Scientist: The target is SaV-like, from an uncultured Caudovirales phage: MNREEIIRMATEAYKTCDHIPNLKIPKEFIEHFAALVAFAEREACAKMCDYLWEDDYSAYACAEAIRAKGQA

The starting minibinder is: PSRAVLKAIREFLREVLEKFRKGEVSSDEVPGVFILVIAYALSPKRRKRALKIVEEAFKRPPSPEEIEKVKDRVMEIMEEEVKAEEARH

Predicted structure:
Amino acid sequence: MNREEIIRMATEAYKTCDHIPNLKIPKEFIEHFAALVAFAEREACAKMCDYLWEDDYSAYACAEAIRAKGQA
Amino acid sequence: PSRAVLKAIREFLREVLEKFRKGEVSSDEVPGVFILVIAYALSPKRRKRALKIVEEAFKRPPSPEEIEKVKDRVMEIMEEEVKAEEARH
Repeated sequence: MNREEIIRMATEAYKTCDHIPNLKIPKEFIEHFAALVAFAEREACAKMCDYLWEDDYSAYACAEAIRAKGQA
Repeated sequence: PSRAVLKAIREFLREVLEKFRKGEVSSDEVPGVFILVIAYALSPKRRKRALKIVEEAFKRPPSPEEIEKVKDRVMEIMEEEVKAEEARH
């Protein structure tokens, strides 16, 4: 997920809020958050593959597990 | 979200709140940070619950302690989301 998608999701969520006068997010926080979650997503995929490998799952099973989570 | 993503969000919010206490982040920037992480991590139902918590807390300028409580409640909802995803397997 890129920064533009994150911003769009935040903007859509903000539209449901009545008591927040402005959506004001420092650009540095958006960039930092995007980098942190991108790294965390890659780590989660790696751990899933390690877990499946430890239980004698194939590379195919790892790919299937990742697709089920909706990530690539 | 994965547990890795949950952990990253917790650390990110802690960093933002630390800067807020130092005066490096203004109070009008804090709700946007919560909206950002909520929109990213939560399904529509839990997102709605979490956004209501943020809206209520920011009807007037909250203290750092009140913001800390908002963080805790939002993170509890995110934990629910992670547990629900884990239970599907």

Colleague: All structures and binding effects here are computed, so they are presumably sensible estimates rather than measurements.

Scientist: What happens with L36Y and E55W in the binder?

Colleague: The pair is predicted to diminish binding. In the starting design, our parent, L36 on helix 2 sits among the target's hydrophobic I6, I25, I30 and F33, while E55 on helix 3 touches target C17. Bulky rings may crowd these sites, but the candidate has no reliable bound structure to show that.

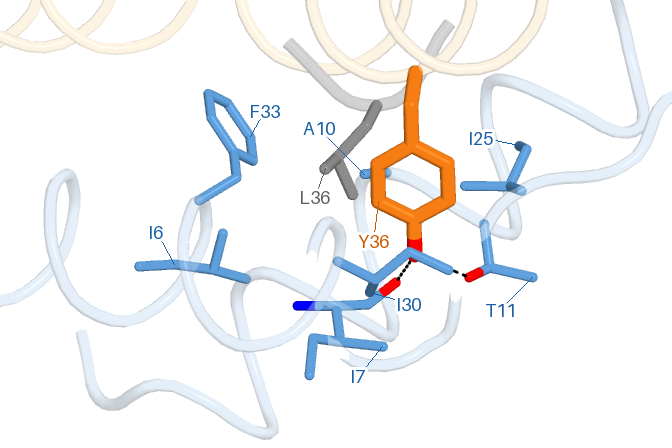
L36Y, with the old side chain gray, the new one orange, and target residues including I6, I25, I30 and F33 blue. In every panel, a dashed line is a polar contact in that particular model; only those that persist from model to model count as bonds in the text.

Scientist: What about E29Y with G32W, both on helix 2?

Colleague: These too are expected to diminish binding. Binder E29 lies against target K24 and P26, and G32 just grazes target L23, K24 and I25. Tryptophan may not fit where glycine allows a close approach, though the new contacts are uncertain.

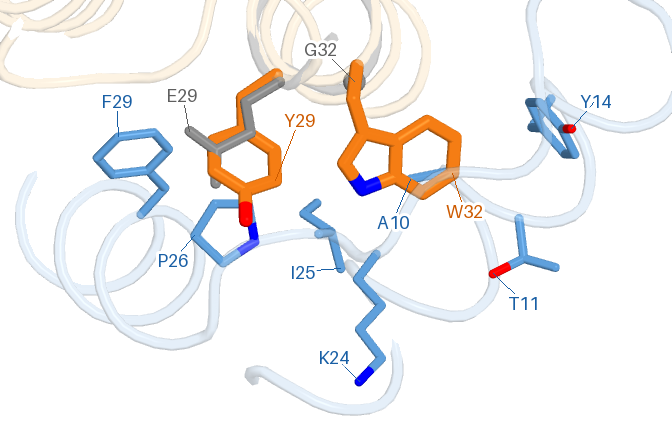
G32W and E29Y near target Y14, K24, I25 and P26.

Scientist: And A39M alone?

Colleague: Predicted binding diminishes. This helix 2 alanine rests against target M9. The candidate cannot be placed with confidence, so a shortage of room for methionine is only an inference.

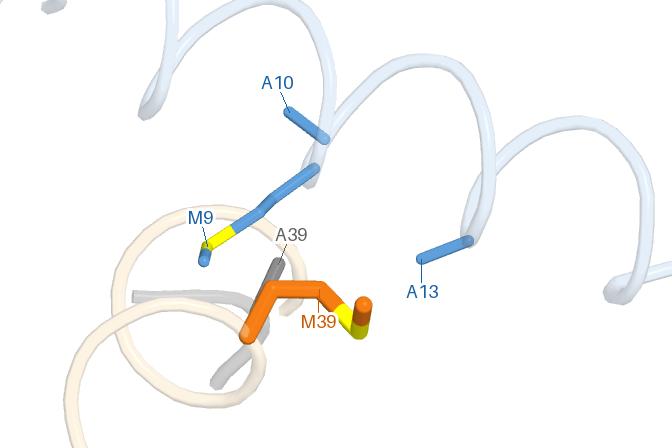
A39M beside target M9, A10 and A13.

Scientist: How do E29L and E55K fare?

Colleague: They are predicted to diminish binding. Binder E55 sits near the like charge of target D18, so lysine might seem attractive, but E29L also removes an acid beside target K24. With no trustworthy complex, the cause stays open.

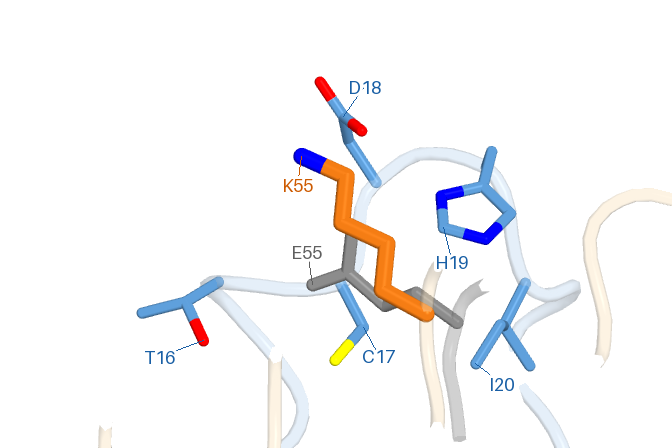
E55K near target C17, D18 and H19.

Scientist: What does F12Y do on helix 1?

Colleague: It diminishes modelled binding. Binder F12 nestles among target F29, H32, F33 and L36. Tyrosine adds only a hydroxyl, which may be costly to bury in such a greasy site, although its placement is unresolved.

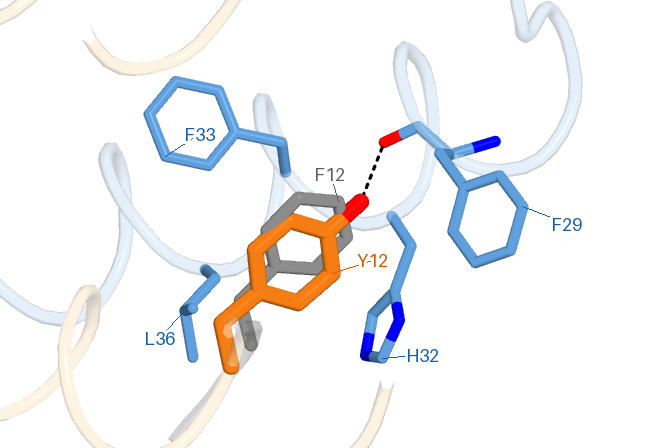
F12Y among target F29, H32, F33 and L36.

Scientist: Suppose the replacements are A39R and E55R?

Colleague: Binding is predicted to diminish greatly. One arginine replaces the small alanine against target M9, the other the glutamate against target C17. A long, charged group could suit the M9 site poorly, but no dependable structure emerges and either replacement may contribute.

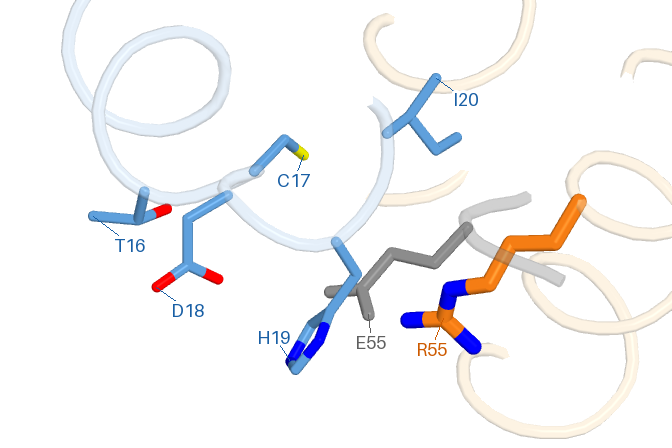
E55R beside target C17, D18 and H19.

Scientist: What comes of E15I with I35V?

Colleague: That combination is expected to diminish binding. On helix 1, E15 hydrogen-bonds to target H32, which isoleucine cannot do. On helix 2, valine keeps I35's contacts with target A10, Y14 and L23. The lost hydrogen bond is a plausible cause, though the smaller valine may also fit less snugly.

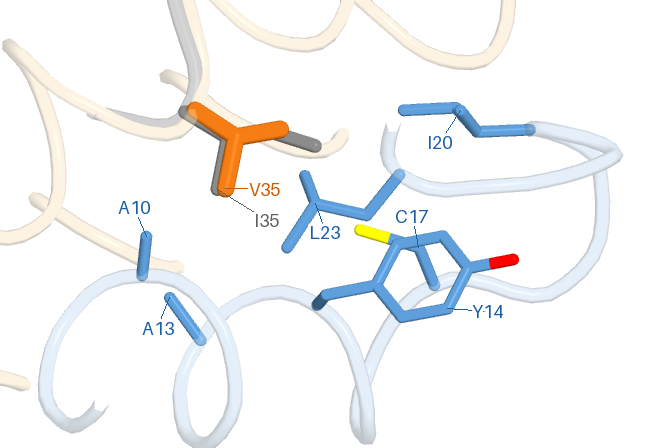
I35V facing target A10, Y14 and L23.

Scientist: And I35V paired with P31M?

Colleague: Again, computed binding diminishes. Binder P31 on helix 2 touches target I20, whereas methionine meets L23, and V35 retains only target Y14. Binder D28 also loses its salt bridge to target K24, suggesting that this end of the helix sits differently.

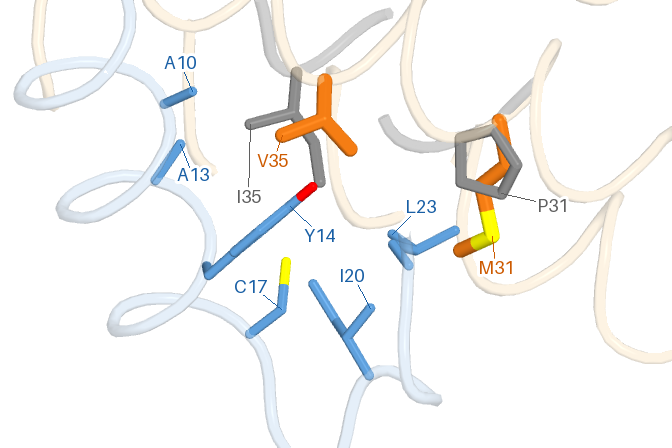
I35V and P31M near target Y14, I20 and L23.

Scientist: What about E29P?

Colleague: Predicted binding is essentially unchanged, so the starting design remains the parent. Proline, often tolerated near the beginning of a helix, keeps the contact with target P26 and gives up K24, while binder I35 picks up target A13. The glutamate seems dispensable.

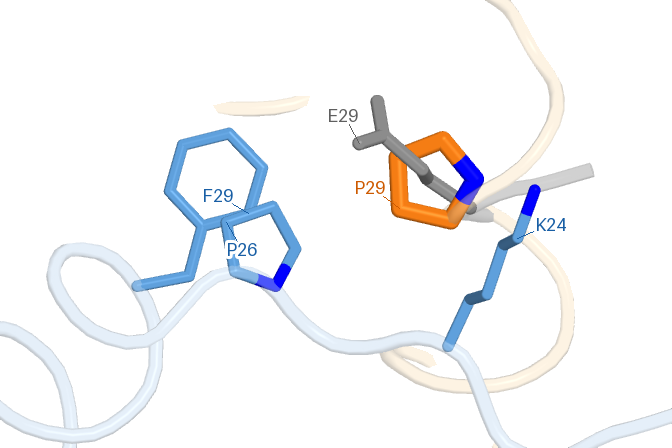
E29P beside target K24, P26 and F29.

Scientist: How does Y40L on helix 2 turn out?

Colleague: It is predicted to diminish binding. Binder Y40 touches target M1, F33 and V37 and hydrogen-bonds to target E41. Leucine lacks both the reach and the hydroxyl, which may explain the result, but its own contacts cannot be assigned reliably.

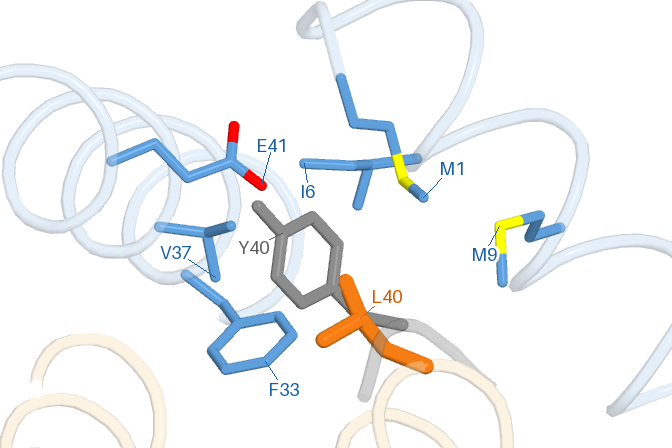
Y40L near target M1, F33, V37 and E41.

Scientist: And E55D?

Colleague: This replacement is predicted to boost binding, and the candidate becomes the parent. Where glutamate touches only target C17, aspartate fits against C17, D18 and H19, hydrogen-bonding to the backbone of the latter two and to the H19 side chain. The shorter acid apparently suits this loop well enough to outweigh the like charge of target D18.

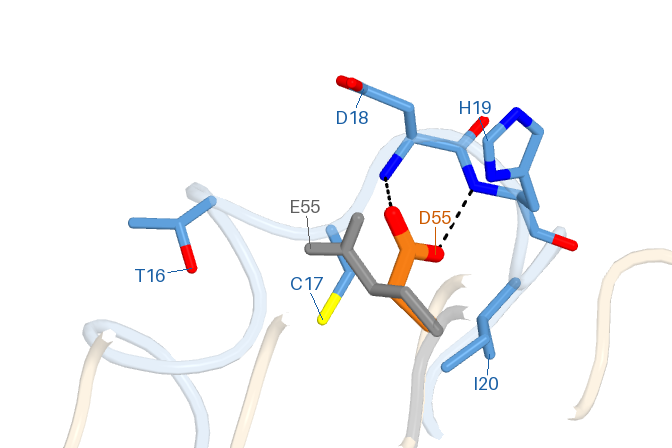
E55D at the target loop containing C17, D18 and H19.

Scientist: What follows from A4M with V33I?

Colleague: Together they boost modelled binding, and both are carried forward. On helix 1, A4 touches target A40, while methionine reaches E43, A44 and K47. On helix 2, isoleucine keeps valine's contact with target F29 and adds P26. Both plausibly bury more nonpolar surface, but their shares cannot be separated.

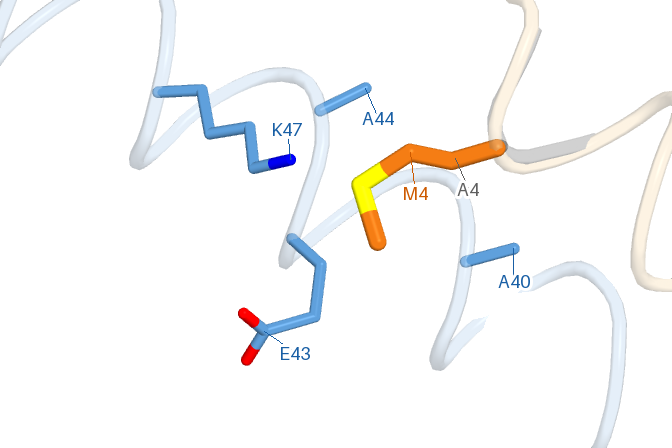
A4M alongside target A40, E43, A44 and K47.

Scientist: What about I9Y and L36W?

Colleague: They are predicted to diminish binding sharply. Tyrosine on helix 1 keeps target F33 and adds target L36, while tryptophan adds target A10 and F29. Elsewhere, binder A8 trades target L36 for F39. The contacts alone do not explain so large a drop, though the big rings may strain the fit.

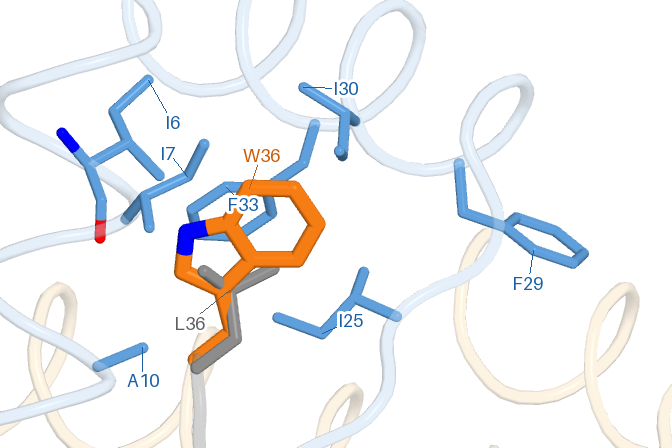
L36W among target I6, A10, I25, F29, I30 and F33.

Scientist: How does D28E on helix 2 compare with the parent?

Colleague: Expected binding stays about level, and the parent stands. Glutamate preserves the salt bridge to target K24, though with less close packing, and binder E15 loses its hydrogen bond to target H32. Either acid appears to serve at position 28.

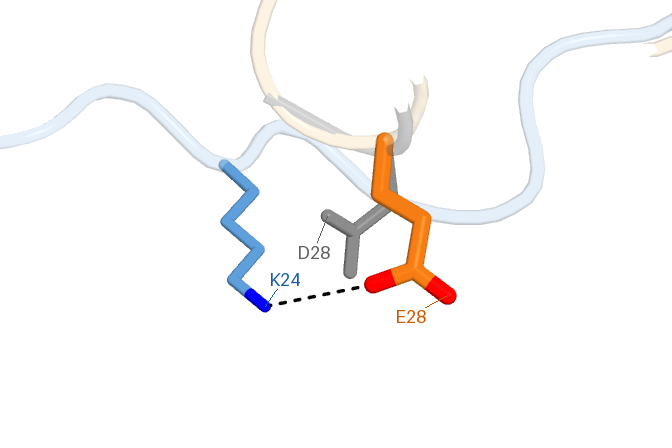
D28E beside target K24.

Scientist: And I9T?

Colleague: There is little change in predicted binding, and threonine is not kept. Isoleucine rests on target F33, which the smaller, more polar threonine hardly reaches, and binder A8 loses target L36. Those contacts seem to contribute little here.

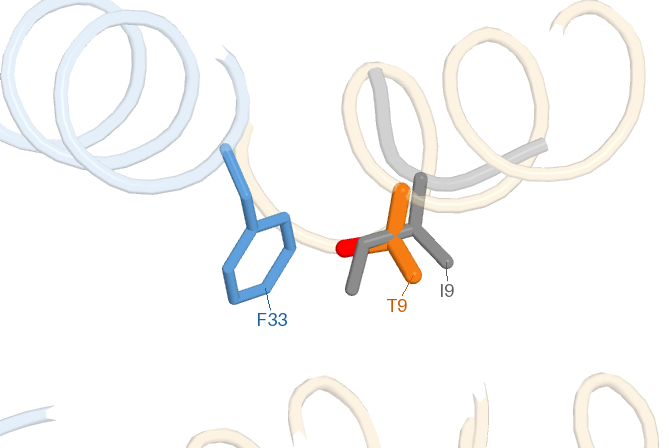
I9T next to target F33.

Scientist: What do M4L and D28G do?

Colleague: Computed binding diminishes greatly. Leucine keeps methionine's contacts with target E43, A44 and K47, but glycine exchanges the salt bridge to target K24 for a backbone hydrogen bond, and other helix 2 contacts rearrange. Losing the charge and loosening the helix could be responsible, although D28G is not tested alone.

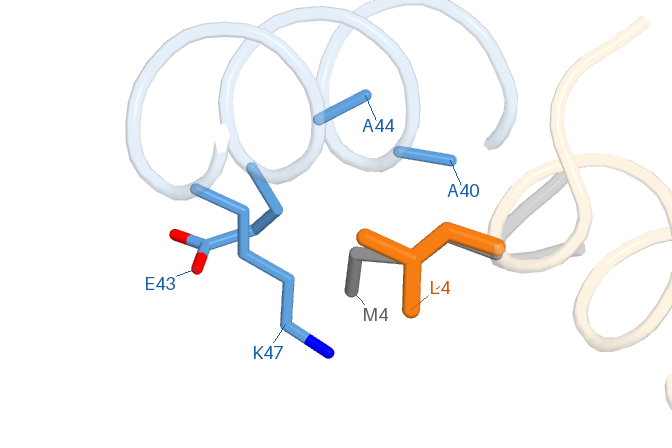
M4L alongside target E43, A44 and K47.

Scientist: How about A8E with V16A, both on helix 1?

Colleague: The pair is predicted to boost binding and joins the parent. Glutamate keeps alanine's contact with target L36 and adds F39, perhaps through its nonpolar stem, while A16 still touches target F29 as valine does. Binder M4 and V5 also gain target F39, so the helix may settle better, but neither replacement can take sole credit.

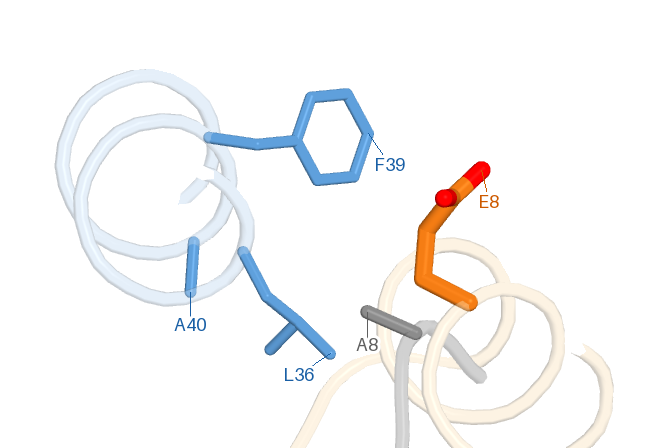
A8E near target L36, F39 and A40.

Scientist: And D28N with D55E?

Colleague: These are expected to diminish binding, so the parent stays. Neutral asparagine loses the salt bridge to target K24. Glutamate keeps the hydrogen bonds to the backbone of target D18 and H19 but loses the one to the H19 side chain. Either loss could matter.

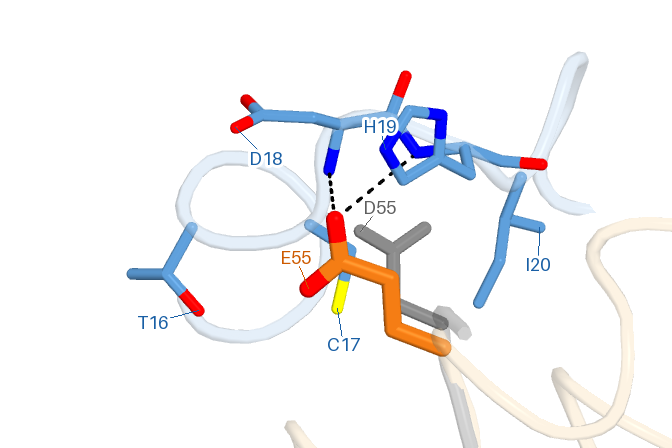
D55E beside target C17, D18 and H19.

Scientist: Which design comes out best overall?

Colleague: The one carrying A4M, A8E, V16A, V33I and E55D, which together are predicted to boost binding greatly over the start, with a confidently modelled interface: PSRMVLKEIREFLREALEKFRKGEVSSDEVPGIFILVIAYALSPKRRKRALKIVDEAFKRPPSPEEIEKVKDRVMEIMEEEVKAEEARH

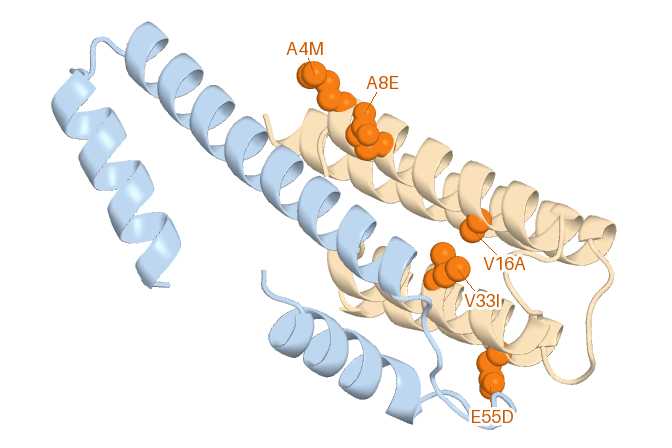
The final complex, with the target pale blue, the binder pale orange and the side chains that differ from the start as orange spheres.

Scientist: So what does this target want from a binder?

Colleague: The predictions favor a hydrophobic center around target F29, F33 and L36, covered by phenylalanine at binder position 12, leucine at 36 and tyrosine at 40, with a small alanine at 39 against target M9. They also favor two pairs of binder residues, each judged only together: M4 with I33, and E8 with A16. In each pair the first meets target F39 and the second target F29.

At the target's loops, they favor an acid at binder position 28 to pair with K24, and aspartate at 55 to hydrogen-bond with D18 and H19. Binder positions 9 and 29 tolerate threonine and proline, respectively.

They disfavor adding a hydroxyl at binder position 12, enlarging 39 or substituting leucine at 40. Candidates with large rings at 32 or 36, valine at 35, no charge at 28 or a positive charge at 55 also fare worse in the predictions, though always alongside another replacement.